A tyrosine in a loop, with a glycine beside it, is the most distinctive residue of the site considered here. The target is a YdhG-like domain-containing protein from Actinomycetota, and the binder is a helical minibinder of 75 residues.

Target sequence: MTSAPNSSSASTSFSTVSKQRHGEMTDDMTVDEYLENAPEPHRTTLCQIRESLRNILPEATEGLSYGVPAFMIDGTPVAGYAYFKNHCGFYPHSGSVLASVADELADYDWAKGTLRFPIDAPLPHSLLARLVEARTKQMGT

Starting binder: DKKLKKIFKISKKELDKILDFLKKKFNLTEDEYQLAKNIVKDVAKEIRDKKQAKNEKEYMKKILEKAIKKVEEFQ

A model of the two together, with the target as the first chain:
């Protein structure tokens, strides 16, 4: 609301309010609420992931899938992310995307469906673009 | 009304059993375990709300099968 640099937290306590604010919500937390609940530095890091993904997937919708943020094409998740105490995770929602780009993942801890990254070092935009491209090619068309 | 219109509900012990299996199968960290817990609870709710099971055995089987698939997607 205020155009001040810290309008994301100081101007409202909406992250706390939205939890039970209306009672009529679908039980789902919004992506905004998820990120507002994240501690720093996770919150800043994941906000950068979100902004990169918005640029890569401008037509995708955002929501929570099983309690964590996801970008979705026609209701199908294509890129998800989460914070944990000692790392963050990126989820291509595919068991084979990460293996297909393994040559670019040498500095990361990853498994079939999850790519882990530091709480204070977001995945680079170019890597995210590569991951999303790999995922969307698997969906066909 | 139906005598068999049961409201299936996953018990604490059943939830723990599924989570212990998932933790071992996927070598989950503590944080990943909490995500798996959300997945199991959401899957259980979905199967119940959509009436996708006819009895308790089928209910638990479908929860486990769908949870494995979803946890694998987050691995």
């Amino acid at each position: 609301m205020t155009s001040a640099p810290n309008s994301s937290s100081a101007s409202t306590s909406f992250s706390t309010v939205s939890k039970q604010r209306h009672g009529e919500m679908t039980d789902d937390m919004t992506v905004d609420e998820y990120l507002e609940n994240a501690p720093e530095p996770h919150r800043t890091t994941l906000c950068q992931i979100r902004e990169s993904l918005r640029n890569i997937l401008p037509e995708a919708t955002e929501g929570l899938s099983y309690g964590v943020p996801a970008f979705m094409i026609d209701g199908t998740p294509v890129a998800g992310y989460a914070y944990f105490k000692n790392h963050c995770g990126f989820y291509p929602h595919s068991g084979s995307v990460l293996a297909s780009v393994a040559d670019e993942l040498a500095d990361y801890d990853w498994a079939k469906g999850t790519l882990r990254f530091p709480i204070d070092a977001p995945l680079p935009h170019s890597l995210l673009a590569r991951l999303v491209e790999a995922r969307t090619k698997q969906m066909g068309t | 009304d139906k005598k068999l219109k049961k409201i299936f509900k996953i018990s604490k012990k059943e939830l723990d059993k599924i989570l212990d299996f998932l933790k071992k199968k996927f070598n989950l960290t503590e944080d990943e375990y909490q995500l798996a817990k959300n997945i199991v609870k959401d899957v259980a709710k979905e199967i119940r709300d959509k009436k996708q099971a006819k009895n308790e055995k089928e209910y638990m089987k479908k929860i486990l099968e769908k949870a494995i698939k979803k946890v694998e997607e987050f691995q």

That tyrosine is the target's Tyr66. The site also takes in the strand residues Ser65, Phe84, His87, Tyr91 and Arg116, along with loop residues running from His93 to Gly95 and from Ala111 to Thr114.

All structures here, and every rise or fall in binding, come from calculation, with no measurement to confirm them. Each step makes substitutions in the binder and is compared with the working design, meaning the best one so far. At first this is the starting binder, which the calculation cannot place reliably on the target.

## Step 1: Position 74

Changing phenylalanine 74 to alanine, in the binder's fourth helix, gives a predicted loss. The substitution removes a large aromatic surface, but neither version has a dependable pose, so no particular contact can explain the result. Phe74 stays.

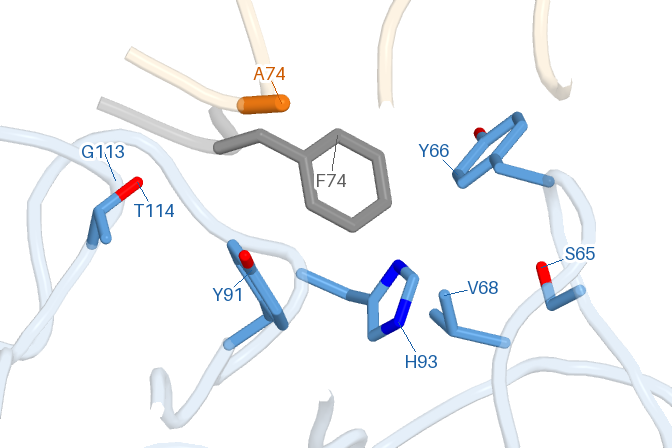
Phenylalanine 74 to alanine near target residues including Tyr66, Tyr91, His93 and Thr114, with the old side chain gray, the new one orange and the target's residues blue. Dashes in these pictures mark polar contacts in a single prediction; the discussion ignores those that don't recur across predictions.

## Step 2: Position 42

With aspartate 42 to leucine, in the third helix, predicted affinity is essentially unchanged. The binder's placement remains uncertain, so trading this charge for a hydrophobic side chain is not enough to settle it on the target. The starting binder remains the working design.

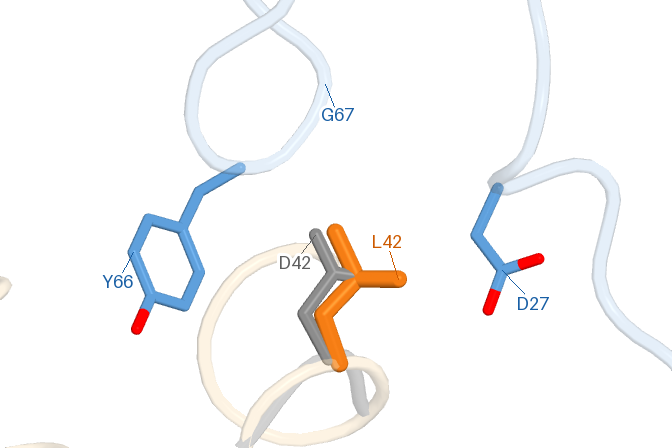
Aspartate 42 to leucine near target Asp27, Tyr66 and Gly67, with the old binder laid onto the new pose.

## Step 3: Positions 6 and 42

Lysine 6 to glutamate and aspartate 42 to glutamine, made together, score above the working design. There is now a credible pose, in which the binder's Gln42 rests against target Tyr66 and hydrogen-bonds to its backbone. Glu6, in the first helix, makes no lasting contact with the target.

Glutamine reaches farther than aspartate and, unlike leucine, carries an amide that can both donate and accept hydrogen bonds. That makes it a plausible source of the gain, although neither substitution is tested alone. Both are carried forward.

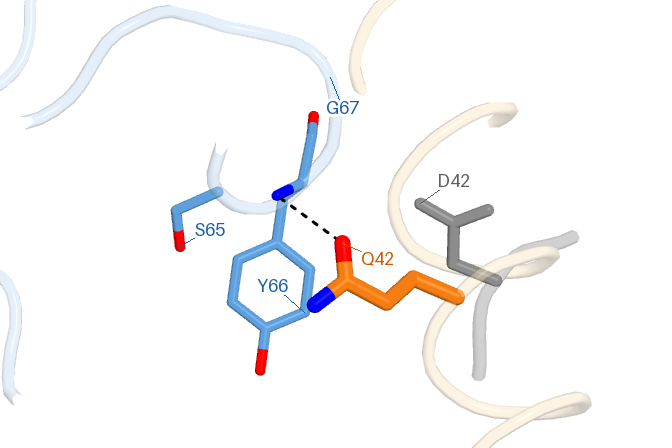
Aspartate 42 to glutamine beside target Ser65, Tyr66 and Gly67.

## Step 4: Position 4

Leucine 4 to tyrosine makes no real difference to the prediction. Neither side chain at this first-helix position holds a contact with the target, so the added ring and hydroxyl apparently have nothing to engage. Leu4 is retained.

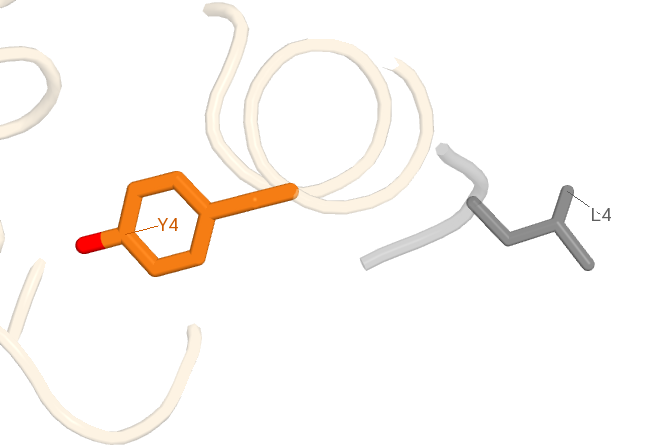
Leucine 4 to tyrosine, with the old binder laid onto the new pose and no target residue near enough to draw.

## Step 5: Position 75

At the binder's C-terminus, glutamine 75 to phenylalanine scores about level with the working design. Either residue only grazes the target loop from Ala111 to Thr114.

Other contacts rearrange. The binder's Glu32 comes to lie against target Phe84 and His87, and its Leu35 against target Tyr66. Meanwhile, binder Asn38 leaves target Gly67, and two hydrogen bonds disappear: binder Gln42 to the backbone of target Tyr66, and the backbone of binder Phe74 to target Thr114. These changes may roughly cancel, and Gln75 stays.

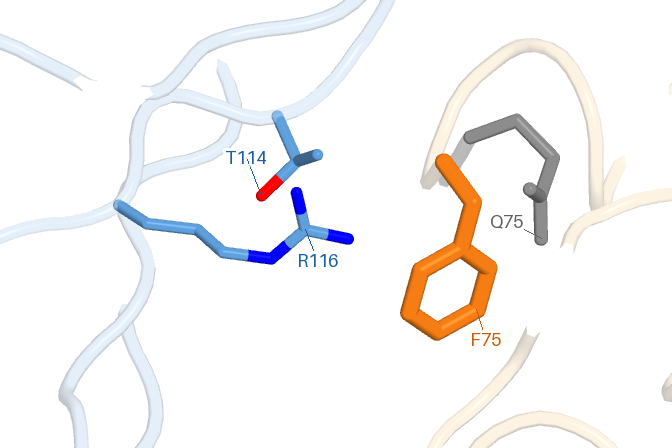
Glutamine 75 to phenylalanine near target Thr114 and Arg116.

## Step 6: Position 70

Lysine 70 to tryptophan, in the fourth helix, is disfavored by the calculation. The binder's Lys70 lies against target Tyr66, whereas the tryptophan variant has no reliable pose. A flexible lysine can drape its aliphatic stretch over an aromatic ring, and a rigid indole may be too bulky for the same space. The lysine is kept.

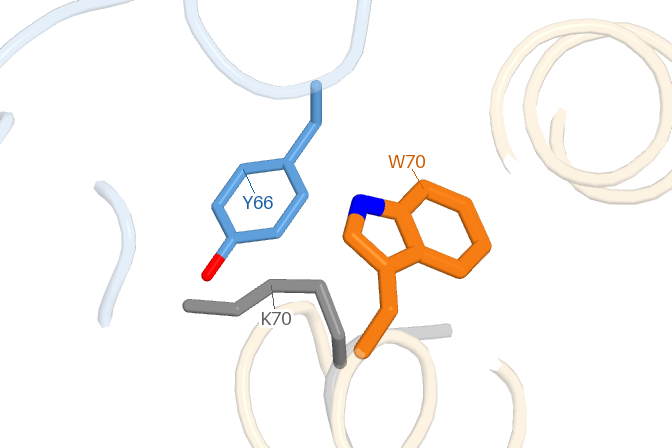
Lysine 70 to tryptophan beside target Tyr66.

## Step 7: Positions 31 and 39

Combining aspartate 31 to tyrosine with isoleucine 39 to tyrosine brings a large predicted loss. Both positions are in the third helix. In the working design, Asp31 touches target Phe84 and hydrogen-bonds to the backbone of target Lys85, while Ile39 sits against target Tyr66.

With both tyrosines present, the binder can no longer be placed with confidence. Two big rings may crowd an already close fit, but the blame cannot be divided between them. Neither is adopted.

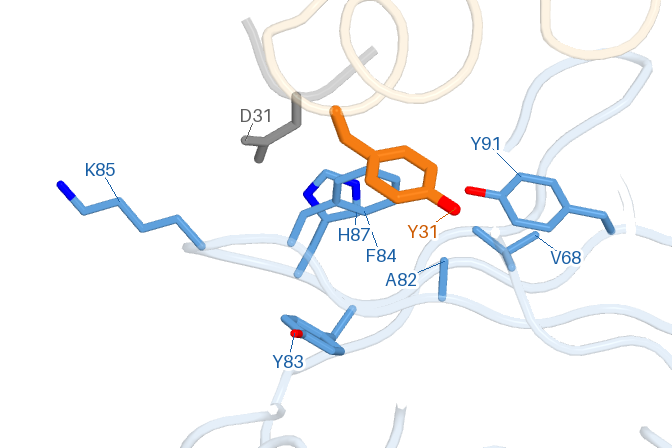
Aspartate 31 to tyrosine near target residues including Phe84, Lys85 and His87, with the variant laid onto the earlier design's pose.

## Step 8: Position 72

Predicted affinity increases with glutamate 72 to aspartate, in the fourth helix. The binder's Glu72 both leans on target Lys112 and forms a salt bridge with it. Asp72 keeps only the salt bridge, and its neighbor Glu73 gains a contact with target His93.

Being one methylene shorter, aspartate may preserve the charge pair while letting the end of the helix sit more comfortably. It joins the working design.

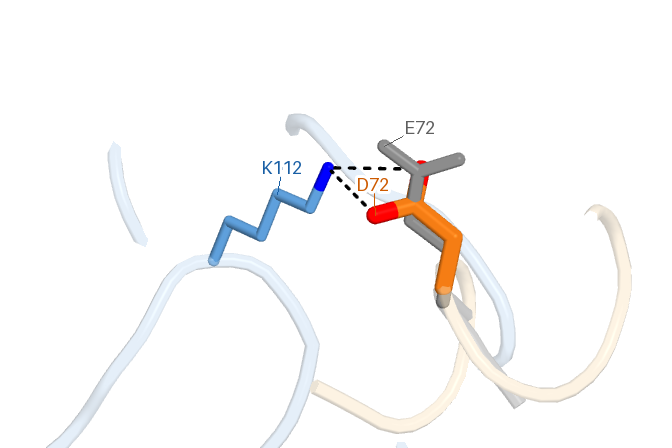
Glutamate 72 to aspartate beside target Lys112.

## Step 9: Positions 32 and 74

The pair glutamate 32 to alanine and phenylalanine 74 to proline scores far below the working design. Beforehand, the binder's Glu32, in the third helix, forms a salt bridge with target Arg116. Its Phe74 nestles against target Tyr66, Tyr91 and His93, with a hydrogen bond from its backbone to target Thr114.

The variant has no trustworthy pose. Alanine removes the charge, while proline removes both the aromatic ring and the backbone NH and can distort a helix. This step alone cannot separate those effects, and both substitutions are dropped.

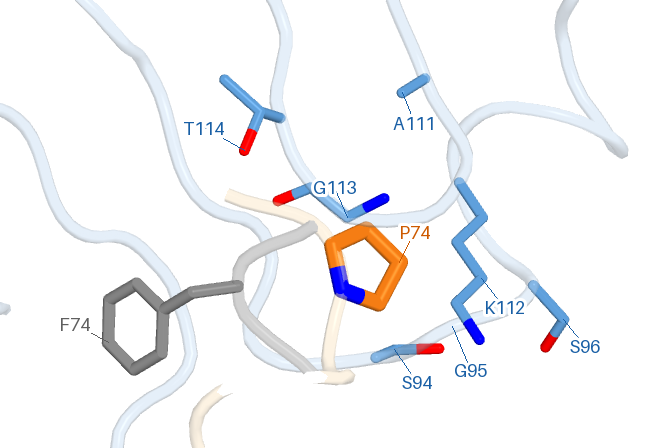
Phenylalanine 74 to proline near target Ser94 to Ser96 and Ala111 to Thr114, with the variant laid onto the earlier design's pose.

## Step 10: Position 73

Glutamate 73 to asparagine, in the fourth helix, lowers predicted affinity. The binder's Glu73 rests on target His93, but Asn73 only brushes target Gly113, and the pose moves. Binder Lys70 gains a hydrogen bond to target Tyr66 and binder Asp72 settles against target Lys112, evidently without making up the difference. Glutamate's extra reach or its charge may matter here, and it stays.

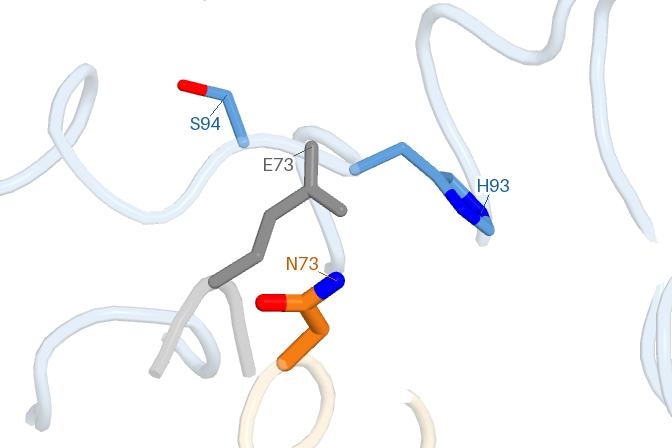
Glutamate 73 to asparagine near target His93 and Ser94.

## Step 11: Position 56

The calculation is indifferent to glutamate 56 to tyrosine. The pose shifts, but this part of the fourth helix has no persistent target contact with either residue. The working design keeps Glu56.

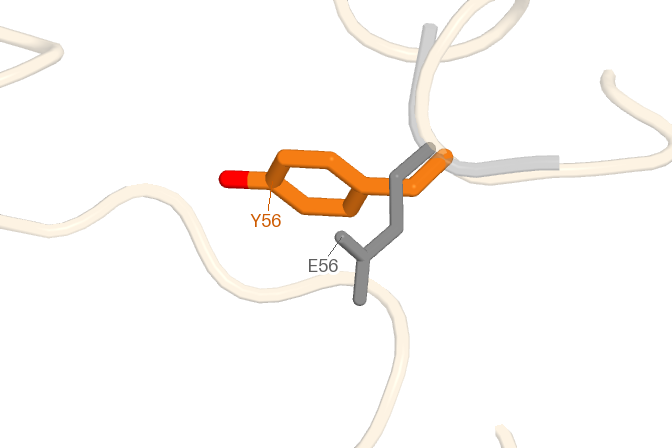
Glutamate 56 to tyrosine, with the old binder laid onto the new pose and no target residue within drawing range.

## Step 12: Position 31

A predicted loss follows from aspartate 31 to histidine. The binder's His31 lies against target Phe84 just as the aspartate does, but the binder moves and its Glu73 loses touch with target His93. Contact with Phe84 therefore seems to be only part of what this position needs, with small size or negative charge perhaps counting too. Asp31 remains.

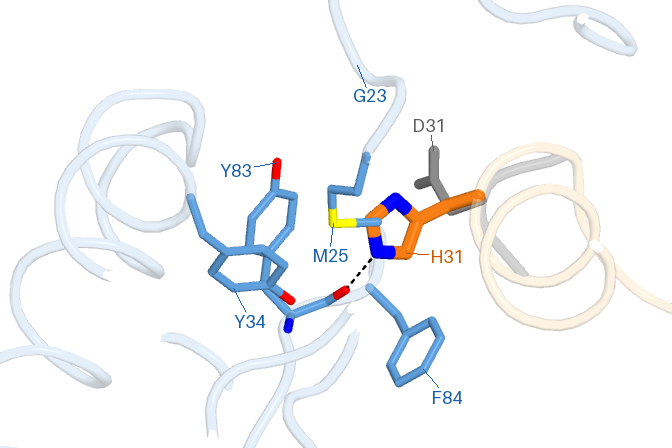
Aspartate 31 to histidine near target residues including Tyr83 and Phe84, with the old binder laid onto the new pose.

## Step 13: Position 32

On its own, glutamate 32 to alanine leaves predicted affinity about where it is. The salt bridge to target Arg116 disappears, Ala32 finds no stable partner, and the pose shifts.

That salt bridge appears to contribute little, perhaps because its benefit is offset by the cost of taking water away from two charges. The result also points to the proline as the main problem in step 9. The alanine is not carried forward.

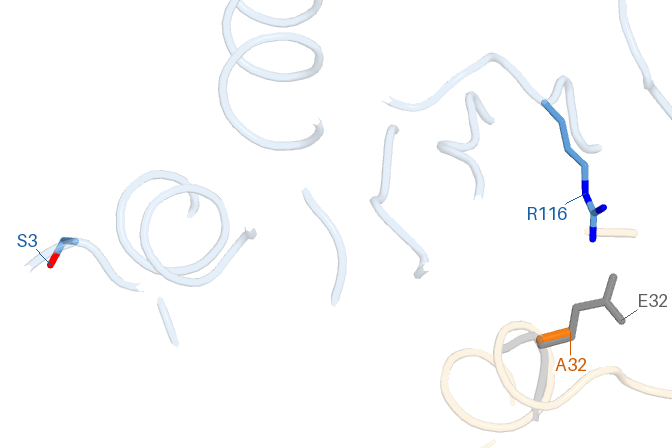
Glutamate 32 to alanine near target Ser3 and Arg116.

## Step 14: Positions 30 and 32

Glutamate 30 to valine together with glutamate 32 to alanine yields neither a predicted gain nor a loss. Binder position 30, also in the third helix, makes no regular target contact as either residue. Ala32 again gives up the salt bridge to target Arg116 at no evident cost. The working design is unchanged.

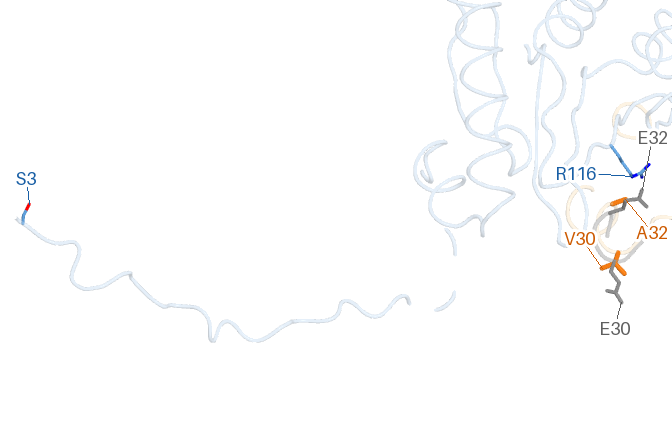
Glutamate 30 to valine and glutamate 32 to alanine, with target Ser3 and Arg116 drawn.

## Step 15: Position 32

Glutamate 32 to methionine is strongly favored by the calculation. The binder's Met32 lies against target Thr114, and the pose changes. Binder Asp31 now makes the salt bridge to target Arg116 and also hydrogen-bonds to target His87, while binder Asn38 gains a hydrogen bond to the backbone of target Tyr66. Binder Glu73 loses its contact with target His93, so that contact seems dispensable.

Removing the charge cannot be the whole explanation, since alanine does that with no benefit. More likely, methionine's long, flexible, nonpolar chain adds packing and supports a pose in which Asp31 is better placed. Met32 enters the working design.

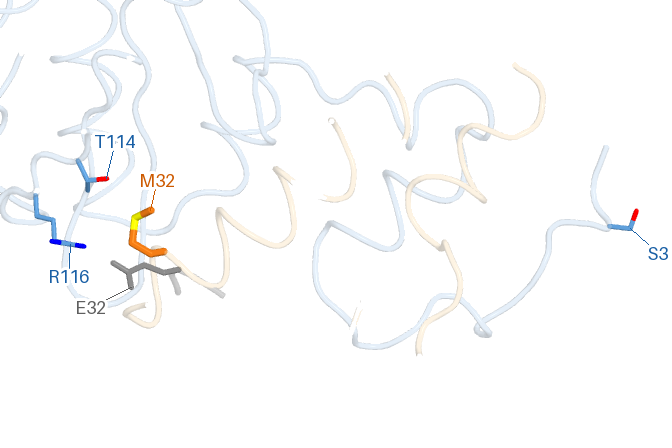
Glutamate 32 to methionine near target Ser3, Thr114 and Arg116.

## Step 16: Position 31

Predicted affinity decreases sharply with aspartate 31 to leucine. The binder's Asp31 sits against target Phe84 and His87, hydrogen-bonds to the histidine and pairs with target Arg116. Leu31 can offer only nonpolar contact, here with target Tyr83 and Phe84.

As the pose shifts, binder Met32 leaves target Thr114, and binder Asp72 loses both its salt bridge and its backbone hydrogen bond to target Lys112. Together with the histidine result, this suggests that position 31 needs a compact carboxylate despite its aromatic neighbors. The leucine is discarded.

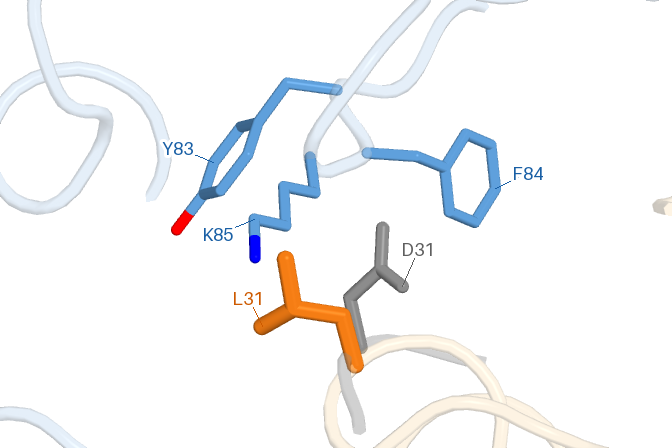
Aspartate 31 to leucine near target Tyr83, Phe84 and Lys85, with the old binder laid onto the new pose.

## Step 17: Position 29

Threonine 29 to aspartate, in the loop before the third helix, scores below the working design. The hydrogen bond from binder Thr29 to target Arg116 becomes a salt bridge, but binder Met32 loses its contact with target Thr114. The arginine already has a charged partner in binder Asp31, so a second may add too little to pay for the lost packing. Thr29 is kept.

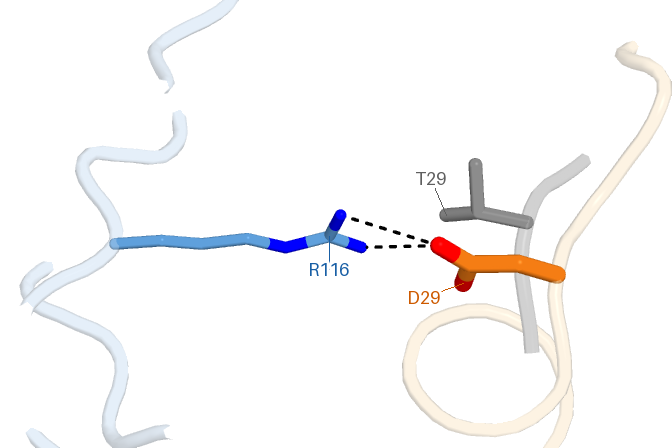
Threonine 29 to aspartate beside target Arg116.

## Step 18: Position 74

For phenylalanine 74 to leucine, the predicted loss is large. The binder's Phe74 fits against target Tyr91 and His93, while its backbone hydrogen-bonds with target Gly113 and Thr114. Leu74 keeps only the His93 contact, and the pose moves.

Binder Gln42 loses its hydrogen bond to target Tyr66, and binder Asp72 loses both bonds to target Lys112. New contacts from binder Leu35 to target Tyr66, and from the backbone of binder Gln75 to target Lys112, do not compensate. The flat ring probably seats this end of the helix, which would also fit the alanine and proline results. Phe74 stays.

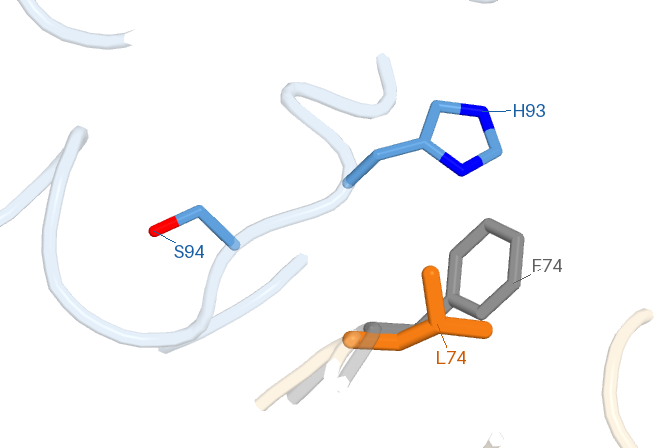
Phenylalanine 74 to leucine near target His93 and Ser94, with the old binder laid onto the new pose.

## What the predictions favor

The best design overall is the one from step 15: DKKLKEIFKISKKELDKILDFLKKKFNLTEDMYQLAKNIVKQVAKEIRDKKQAKNEKEYMKKILEKAIKKVDEFQ

It carries lysine 6 to glutamate, glutamate 32 to methionine, aspartate 42 to glutamine and glutamate 72 to aspartate. It scores far above the start and has a confidently modelled interface.

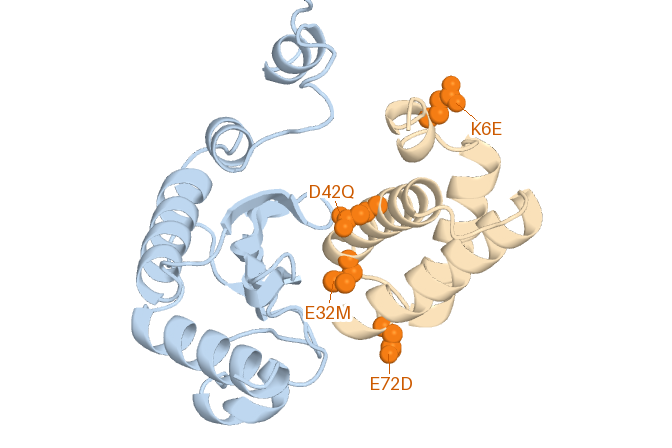
The final complex, with the target pale blue, the binder pale orange and the side chains that differ from the start as orange spheres.

Around target Tyr66, the modelled interface uses the binder's Asn38 and Gln42 to hydrogen-bond to the backbone, with its Ile39 and Lys70 packed alongside. The predictions favor keeping these amides and slimmer side chains, since both variants with an aromatic ring at 39 or 70 lose their pose.

Near target Phe84, His87 and Arg116, they favor a small acid at binder position 31. It is flanked by a neutral hydrogen-bonding threonine at 29 and a long nonpolar methionine at 32, which reaches target Thr114.

At the binder's C-terminal end, they favor a short acid at 72 for target Lys112, and glutamate at 73, which finishes against target Ser94 with its backbone bonded to target Gly113. Position 74 needs its phenylalanine ring against target Tyr91 and His93, with the backbone free to pair with target Gly113 and Thr114.

The substitutions tried at binder positions 4, 30, 56 and 75 offer no predicted benefit. The ones to avoid are those that remove the ring at 74, replace the carboxylate at 31, put asparagine at 73, or add a second acid facing target Arg116 at 29.